# Mutating a minibinder against the lipoprotein LppC

This site on the putative bacterial lipoprotein LppC posed an awkward chemical problem. It consisted mostly of loops, where greasy side chains (Ile54, Met91, Met96) mingled with charged ones (Arg55, Asp57, Arg92). A binder had to cover the former without stranding the latter away from water.

Target: MRITSSKFKNGEKIPKLYTCEGYDWNPPVEFHDVPKEAKSLVMIMEDPDVPESIRPDKLWVHWIVYEIPPDCQGIPEHSPPPGTHGRGTNMRTAYMGPCPPDKEHRYFFNLYALDIMPDWPKGMTKEEVEKAIDDHIIAKAQLMGTYELETKAG

Starting 67-residue minibinder: QNPDYEEVELPYTIEEVKKNIIYKLGYMHETKEGYYAMKDPKTGEIYLIIIYEEDGKEKYRAFRYLI

Predicted starting complex, target first:
């Protein structure tokens, strides 16, 4: 199983369009070679490079989607994902673009294939989703992009 | 509703809050909400600040991180 984007390669800079310096559009992502046994997908986008002075765990969760149909080919640019939307660190259920305050940060798009199609409530947090999926994961994949502000905030 | 945060009331005006912002953390285009880190000038405590507009006026909500 793989997750890719047509707009940046793994380890490359995320285009400005998908960030706080652009329009905060979600990037396009593509899902490949999903196991035939999969009954749903989960995707979690997160930044582990947040300054400890802001968050002791250094973590900001930008995007959570679960109950994705297993035959979903991906999420188009600037499009609501199929499935149920979880709550990110900003307390919202929509994609939040990169906005690293201090330096270049890493943004991980984690894809999970599950052996269940759950019926979970909207707005689950990363912790709630990870706990609920732990015994049901049959495949994992990761895409990483980077971003650094082009205009340093004052 | 978020177990990682407690909403708090601060004794600062929006202008005082903006003066003490140390980081911009994001912006939600659809809701026009800005996300910031603020350092309290009296205590040094770090708050998450959401700045938004209501009836043509800028307002804020403040949150303390609980973990």
């Amino acid at each position: 199983m793989r997750i890719t984007s047509s707009k940046f390669k793994n380890g490359e800079k995320i285009p400005k369009l998908y960030t706080c310096e652009g329009y905060d559009w979600n990037p396009p992502v593509e899902f490949h070679d999903v196991p035939k046994e999969a009954k749903s997908l989960v995707m979690i986008m997160e930044d582990p490079d947040v300054p400890e002075s802001i968050r002791p765990d250094k973590l900001w969760v930008h995007w959570i989607v679960y109950e994705i149909p297993p035959d979903c080919q991906g999420i188009p640019e600037h499009s609501p994902p199929p499935g149920t939307h979880g709550r990110g660190t900003n307390m919202r259920t929509a994609y939040m673009g990169p906005c690293p305050p201090d330096k270049e940060h890493r943004y991980f798009f984690n894809l999970y294939a599950l052996d269940i199609m759950p019926d979970w409530p909207k707005g689950m947090t990363k912790e709630e989703v990870e706990k609920a999926i732990d015994d049901h994961i049959i495949a994992k994949a990761q895409l990483m992009g980077t971003y650094e502000l082009e205009t340093k905030a004052g | 509703q978020n177990p990682d945060y407690e909403e708090v009331e601060l004794p600062y005006t929006i202008e005082e809050v903006k003066k003490n912002i140390i980081y911009k953390l994001g912006y939600m285009h659809e809701t026009k909400e800005g996300y910031y880190a603020m350092k309290d000038p009296k205590t040094g405590e770090i708050y998450l600040i959401i700045i938004y507009e209501e009836d043509g006026k800028e307002k804020y909500r403040a949150f303390r991180y609980l973990i």

All structures and changes in binding here came from computation, not measurement. Each mutant was compared with its parent, the best design up to that point, and its mutations were dropped unless noted. Mutated residues always belong to the binder.

## Mutant 1

Tyrosine 5 to leucine was paired with methionine 28 to aspartate. Tyr5 had hydrogen-bonded to target Arg55 and touched Thr89, while Met28 lay against target Met96. The calculation strongly disfavored the pair. No reliable pose emerged, perhaps because a hydrogen bond was removed while a charge landed beside nonpolar surface.

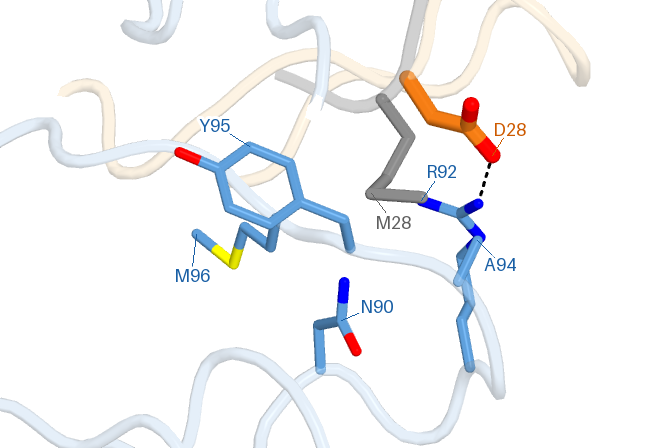
Methionine 28 to aspartate near target Arg92 and Met96, with the old side chain gray, the new one orange and target residues blue. Each close-up shows one of several predicted models, with close polar atoms joined by dashes; only those that persist from model to model count as bonds in the text.

## Mutant 2

Next came leucine 25 to isoleucine and phenylalanine 63 to tyrosine. Leu25 had nestled against target Ile54, Trp60 and Pro101, and Phe63 against Met91. Predicted affinity was lower. The binding geometry was uncertain, though isoleucine, which branches nearer the backbone, may have fitted poorly.

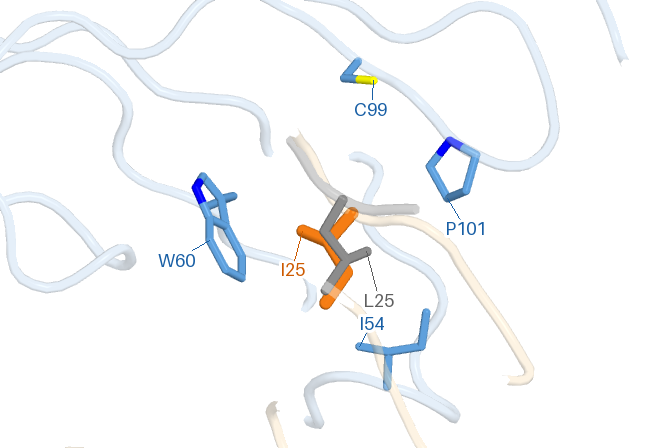
Leucine 25 to isoleucine beside target Ile54, Trp60 and Pro101.

## Mutant 3

Phenylalanine 63 to tyrosine, at the contact with target Met91, now accompanied isoleucine 67 to leucine, at the contact with Asp57. This was predicted to be advantageous and became the parent. Tyr63 stayed on Met91, while Leu67 only grazed target Pro56. Moving a greasy group off a carboxylate may have helped, but neither mutation was isolated.

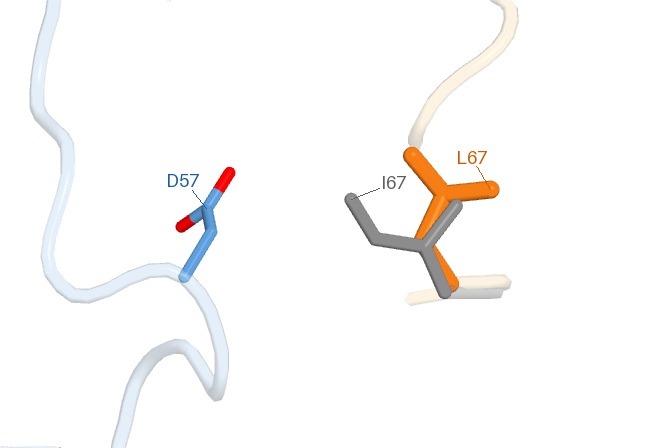
Isoleucine 67 to leucine near target Asp57.

## Mutant 4

Leucine 25 to tryptophan came with the reversion of tyrosine 63 to phenylalanine. Leu25 had touched target Ile54, Trp60 and Pro101, and Tyr63 covered Met91. The pair was predicted to destabilize the complex severely. Phe63 kept its contact, whereas Trp25 traded target Pro101 for Val50 and Arg55. Binder Asp4 lost its salt bridge to Arg55, and binder Ala37 left Ile54, suggesting that the bulky indole disturbed the fit.

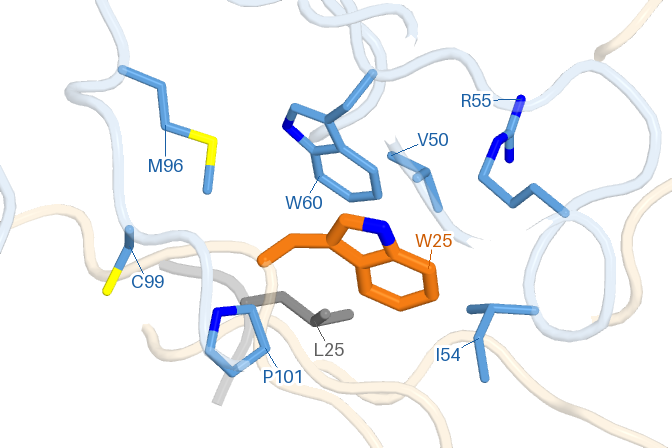
Leucine 25 to tryptophan among target Val50, Ile54, Arg55 and Trp60.

## Mutant 5

This mutant combined aspartate 4 to glutamate with tyrosine 35 to phenylalanine. Asp4 had paired with target Arg55, while Tyr35 packed on target Asn90 and Met96 and hydrogen-bonded to the Asn90 backbone. The calculation favored it, and both mutations were kept.

Glu4 retained the salt bridge despite approaching target Asp57, and Phe35 packed as before without the hydrogen bond. Binder Met28 moved from target Met96 to Arg92, and binder Arg61 no longer sat near Arg92. Reduced repulsion there might have contributed.

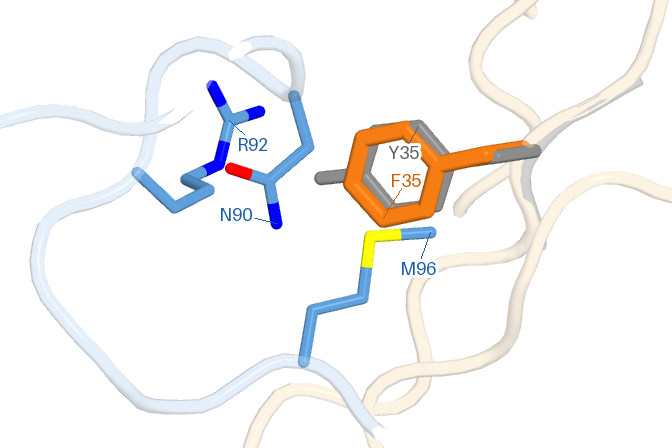
Tyrosine 35 to phenylalanine beside target Asn90, Arg92 and Met96.

## Mutant 6

Leucine 25 to histidine and tyrosine 63 to glutamate replaced residues resting on target Ile54 and Trp60, and on Met91, respectively. Predicted affinity fell. His25 exchanged Ile54 for Arg55 while keeping Trp60, and Glu63 remained on Met91. Both mutations put polar groups against nonpolar surface, probably at a cost in lost hydration.

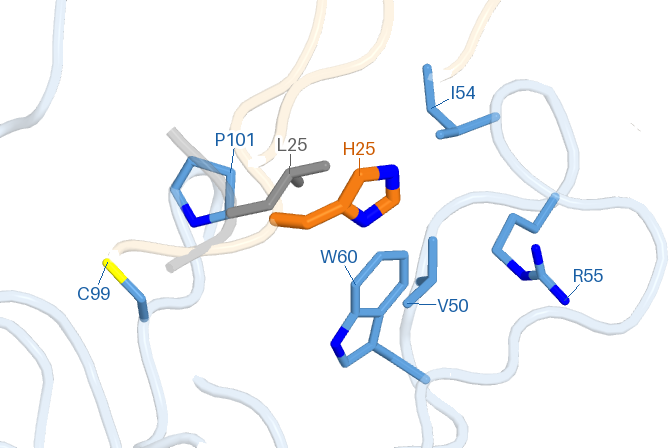
Leucine 25 to histidine near target Ile54, Arg55 and Trp60.

## Mutant 7

Tyrosine 65 to tryptophan enlarged a ring that lay on target Arg55 and Pro56. The mutation was predicted to be damaging. Trp65 stayed on Arg55 but left Pro56 for target Ile54, hydrogen-bonding to its backbone. Binder Tyr23 also lost target Pro51, so accommodating the indole may have cost more than the new bond returned.

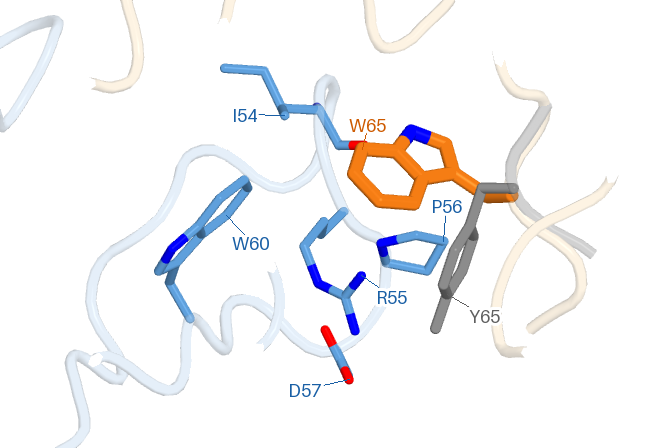
Tyrosine 65 to tryptophan beside target Ile54, Arg55 and Pro56.

## Mutant 8

Tyrosine 5 to leucine was combined with tyrosine 65 to leucine. In the parent, Tyr5 hydrogen-bonded to target Arg55 and touched Met91, while Tyr65 covered Arg55 and Pro56. The calculation disfavored this mutant. Leu5 kept only Met91, and Leu65 made a backbone hydrogen bond to Arg55. Binder Glu4 lost its salt bridge, so the arginine was probably less well satisfied overall.

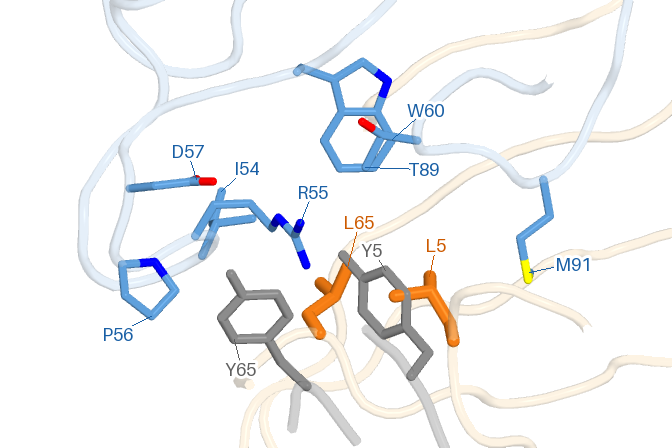
Tyrosine 5 to leucine and tyrosine 65 to leucine around target Arg55, Pro56 and Met91.

## Mutant 9

The mutations were glutamine 1 to lysine and phenylalanine 35 to glutamine. Gln1 had brushed target Arg87, and Phe35 packed against Asn90 and Met96. Predicted affinity was much lower. Without a trustworthy pose, both charge repulsion from Arg87 and lost aromatic packing remained possible causes.

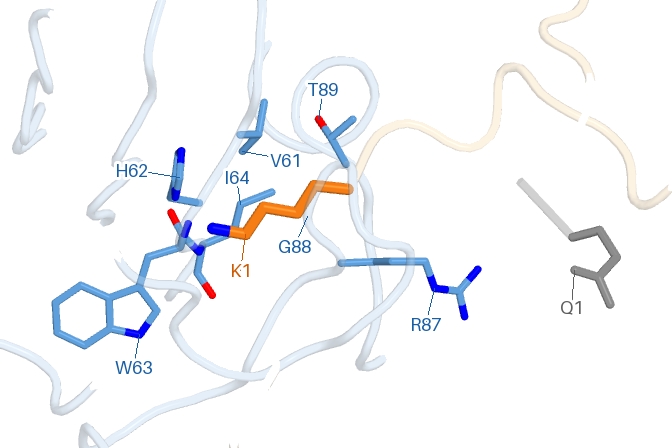
Glutamine 1 to lysine, overlaid on the parent's pose, near target Arg87, Gly88 and Thr89.

## Mutant 10

Tyrosine 65 to leucine was tried alone, replacing the ring on target Arg55 and Pro56. It was predicted to stabilize the complex and was carried forward. Leu65 touched only Arg55, so the contacts did not explain the gain. The comparison did implicate the loss of binder Tyr5 in mutant 8.

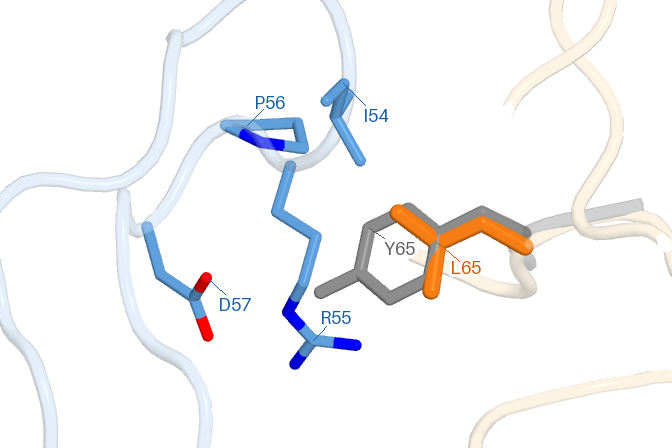
Tyrosine 65 to leucine beside target Arg55 and Pro56.

## Mutant 11

Tyrosine 5 to serine joined phenylalanine 35 to leucine. Tyr5 had engaged target Arg55 and Met91, and Phe35 rested on Asn90. The calculation came out heavily against them. Leu35 added contacts with target Trp60 and Met96, while Ser5 retained only Met91. Serine's hydroxyl probably could not reach Arg55, though Leu35 may have shared the blame.

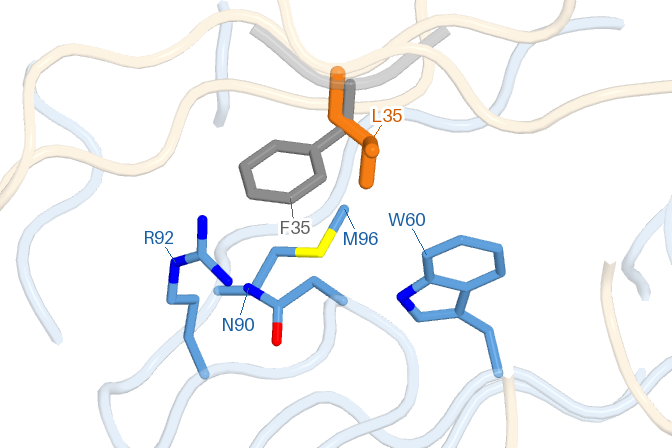
Phenylalanine 35 to leucine near target Trp60, Asn90 and Met96.

## Mutant 12

Glutamate 4 to serine and leucine 65 to methionine altered a salt bridge and a packing contact, both with target Arg55. Predicted affinity was lower. Met65 reached Pro56 as well as Arg55, but Ser4 found no steady partner. The missing ion pair was the likelier cause.

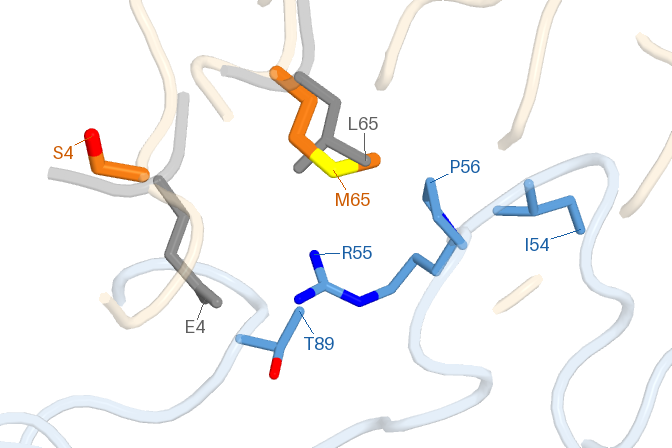
Glutamate 4 to serine and leucine 65 to methionine around target Arg55 and Pro56.

## Mutant 13

Here tyrosine 23 to aspartate accompanied leucine 48 to isoleucine. Binder Tyr23 had covered target Pro51, Ile54 and Pro101, whereas Leu48 only skimmed Trp60 and Met91. The pair was predicted to be highly damaging. No convincing complex was modelled; a carboxylate was presumably a poor replacement for a ring on that hydrophobic patch.

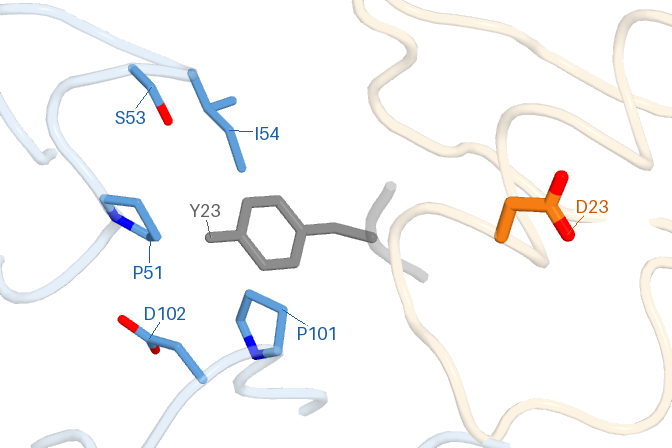
Tyrosine 23 to aspartate, overlaid on the parent's pose, near target Pro51, Ile54 and Pro101.

## Mutant 14

This one carried tyrosine 27 to phenylalanine and histidine 29 to phenylalanine. Tyr27 had lightly touched target Cys20 and Asp24, and His29 leaned on the target's Tyr23. Both together were predicted to be tolerated, with essentially no change, so the parent stayed. The new rings made the same contacts, suggesting that the polar groups had contributed little.

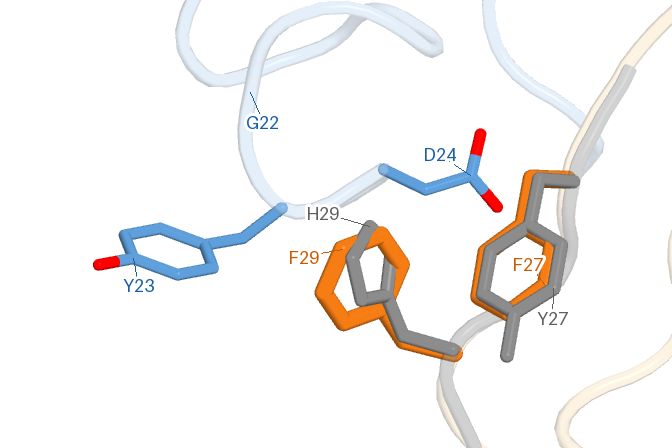
Tyrosine 27 to phenylalanine and histidine 29 to phenylalanine beside target Tyr23 and Asp24.

## Mutant 15

Phenylalanine 35 to glutamine returned, now with leucine 65 to tryptophan. The old residues had packed on target Asn90 and Arg55, respectively. The calculation strongly disfavored the combination, and it yielded no dependable pose. Both replacements had appeared in disfavored mutants before, so either could have contributed.

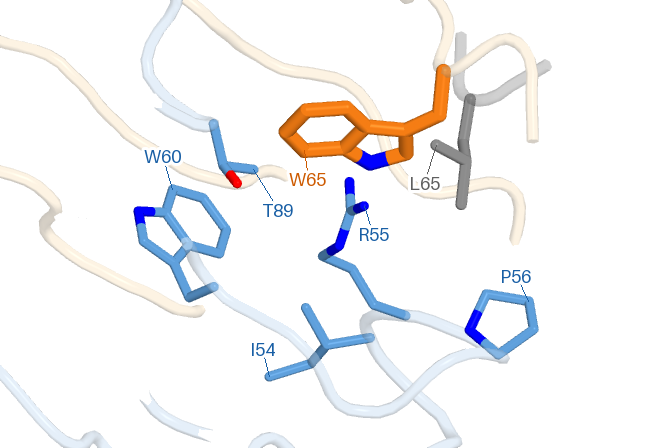
Leucine 65 to tryptophan near target Ile54, Arg55 and Pro56.

## Mutant 16

Tyrosine 27 to phenylalanine, at the faint contact with target Cys20 and Asp24, was paired with glutamate 33 to serine, at a salt bridge with target Arg92. Predicted affinity dropped sharply. Phe27 sat as before, while Ser33 made no lasting contact. Since Phe27 had been tolerated in mutant 14, the broken salt bridge was probably responsible.

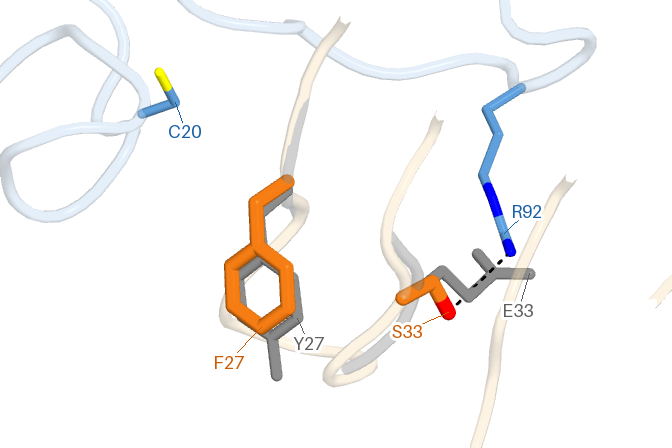
Tyrosine 27 to phenylalanine and glutamate 33 to serine, with target Cys20 and Arg92.

## Mutant 17

Tyrosine 5 to phenylalanine removed just the hydroxyl from a residue that hydrogen-bonded to target Arg55 and packed on Met91. This was predicted to destabilize the complex greatly. Phe5 kept Met91 and added target Thr89, but the hydrogen bond was gone. Extra packing apparently could not replace it.

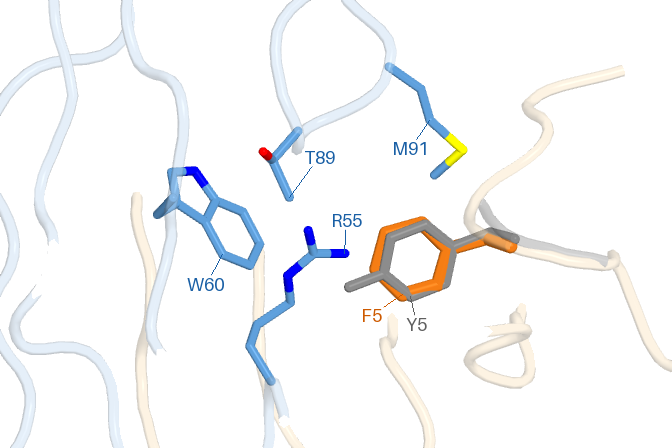
Tyrosine 5 to phenylalanine near target Arg55, Thr89 and Met91.

## What this target wanted from a binder

The best design was mutant 10, which the calculation favored by a wide margin over the start, with a confidently modelled interface. It carried Glu4, Phe35, Tyr63, Leu65 and Leu67.

Final sequence: QNPEYEEVELPYTIEEVKKNIIYKLGYMHETKEGFYAMKDPKTGEIYLIIIYEEDGKEKYRAYRLLL

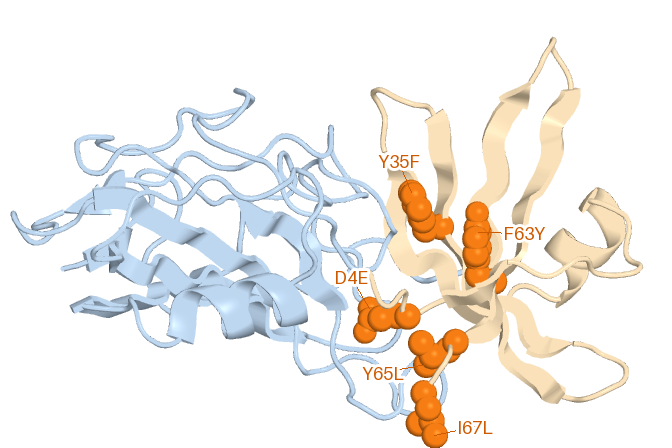
The final complex, with the target pale blue, the binder pale orange and side chains differing from the start as orange spheres.

The predictions favored polar partners for two target arginines. Arg55 was best served by binder Tyr5, hydroxyl included, and an acid at position 4. Arg92 called for binder Glu33.

For the hydrophobic patch around target Pro51, Ile54, Trp60 and Pro101, they favored keeping binder Tyr23 and Leu25. The preferred designs also placed aromatic rings at binder positions 35 and 63, against target Asn90 and Met91, although that evidence came from paired mutations. At position 65, leucine was preferred to tyrosine, and tyrosine to tryptophan. Positions 27 and 29 accepted phenylalanine.

The calculations argued against stripping either arginine of its polar partners, putting charges on nonpolar surface, or placing tryptophan at 25 or 65. Additional contacts alone did not mean higher predicted affinity.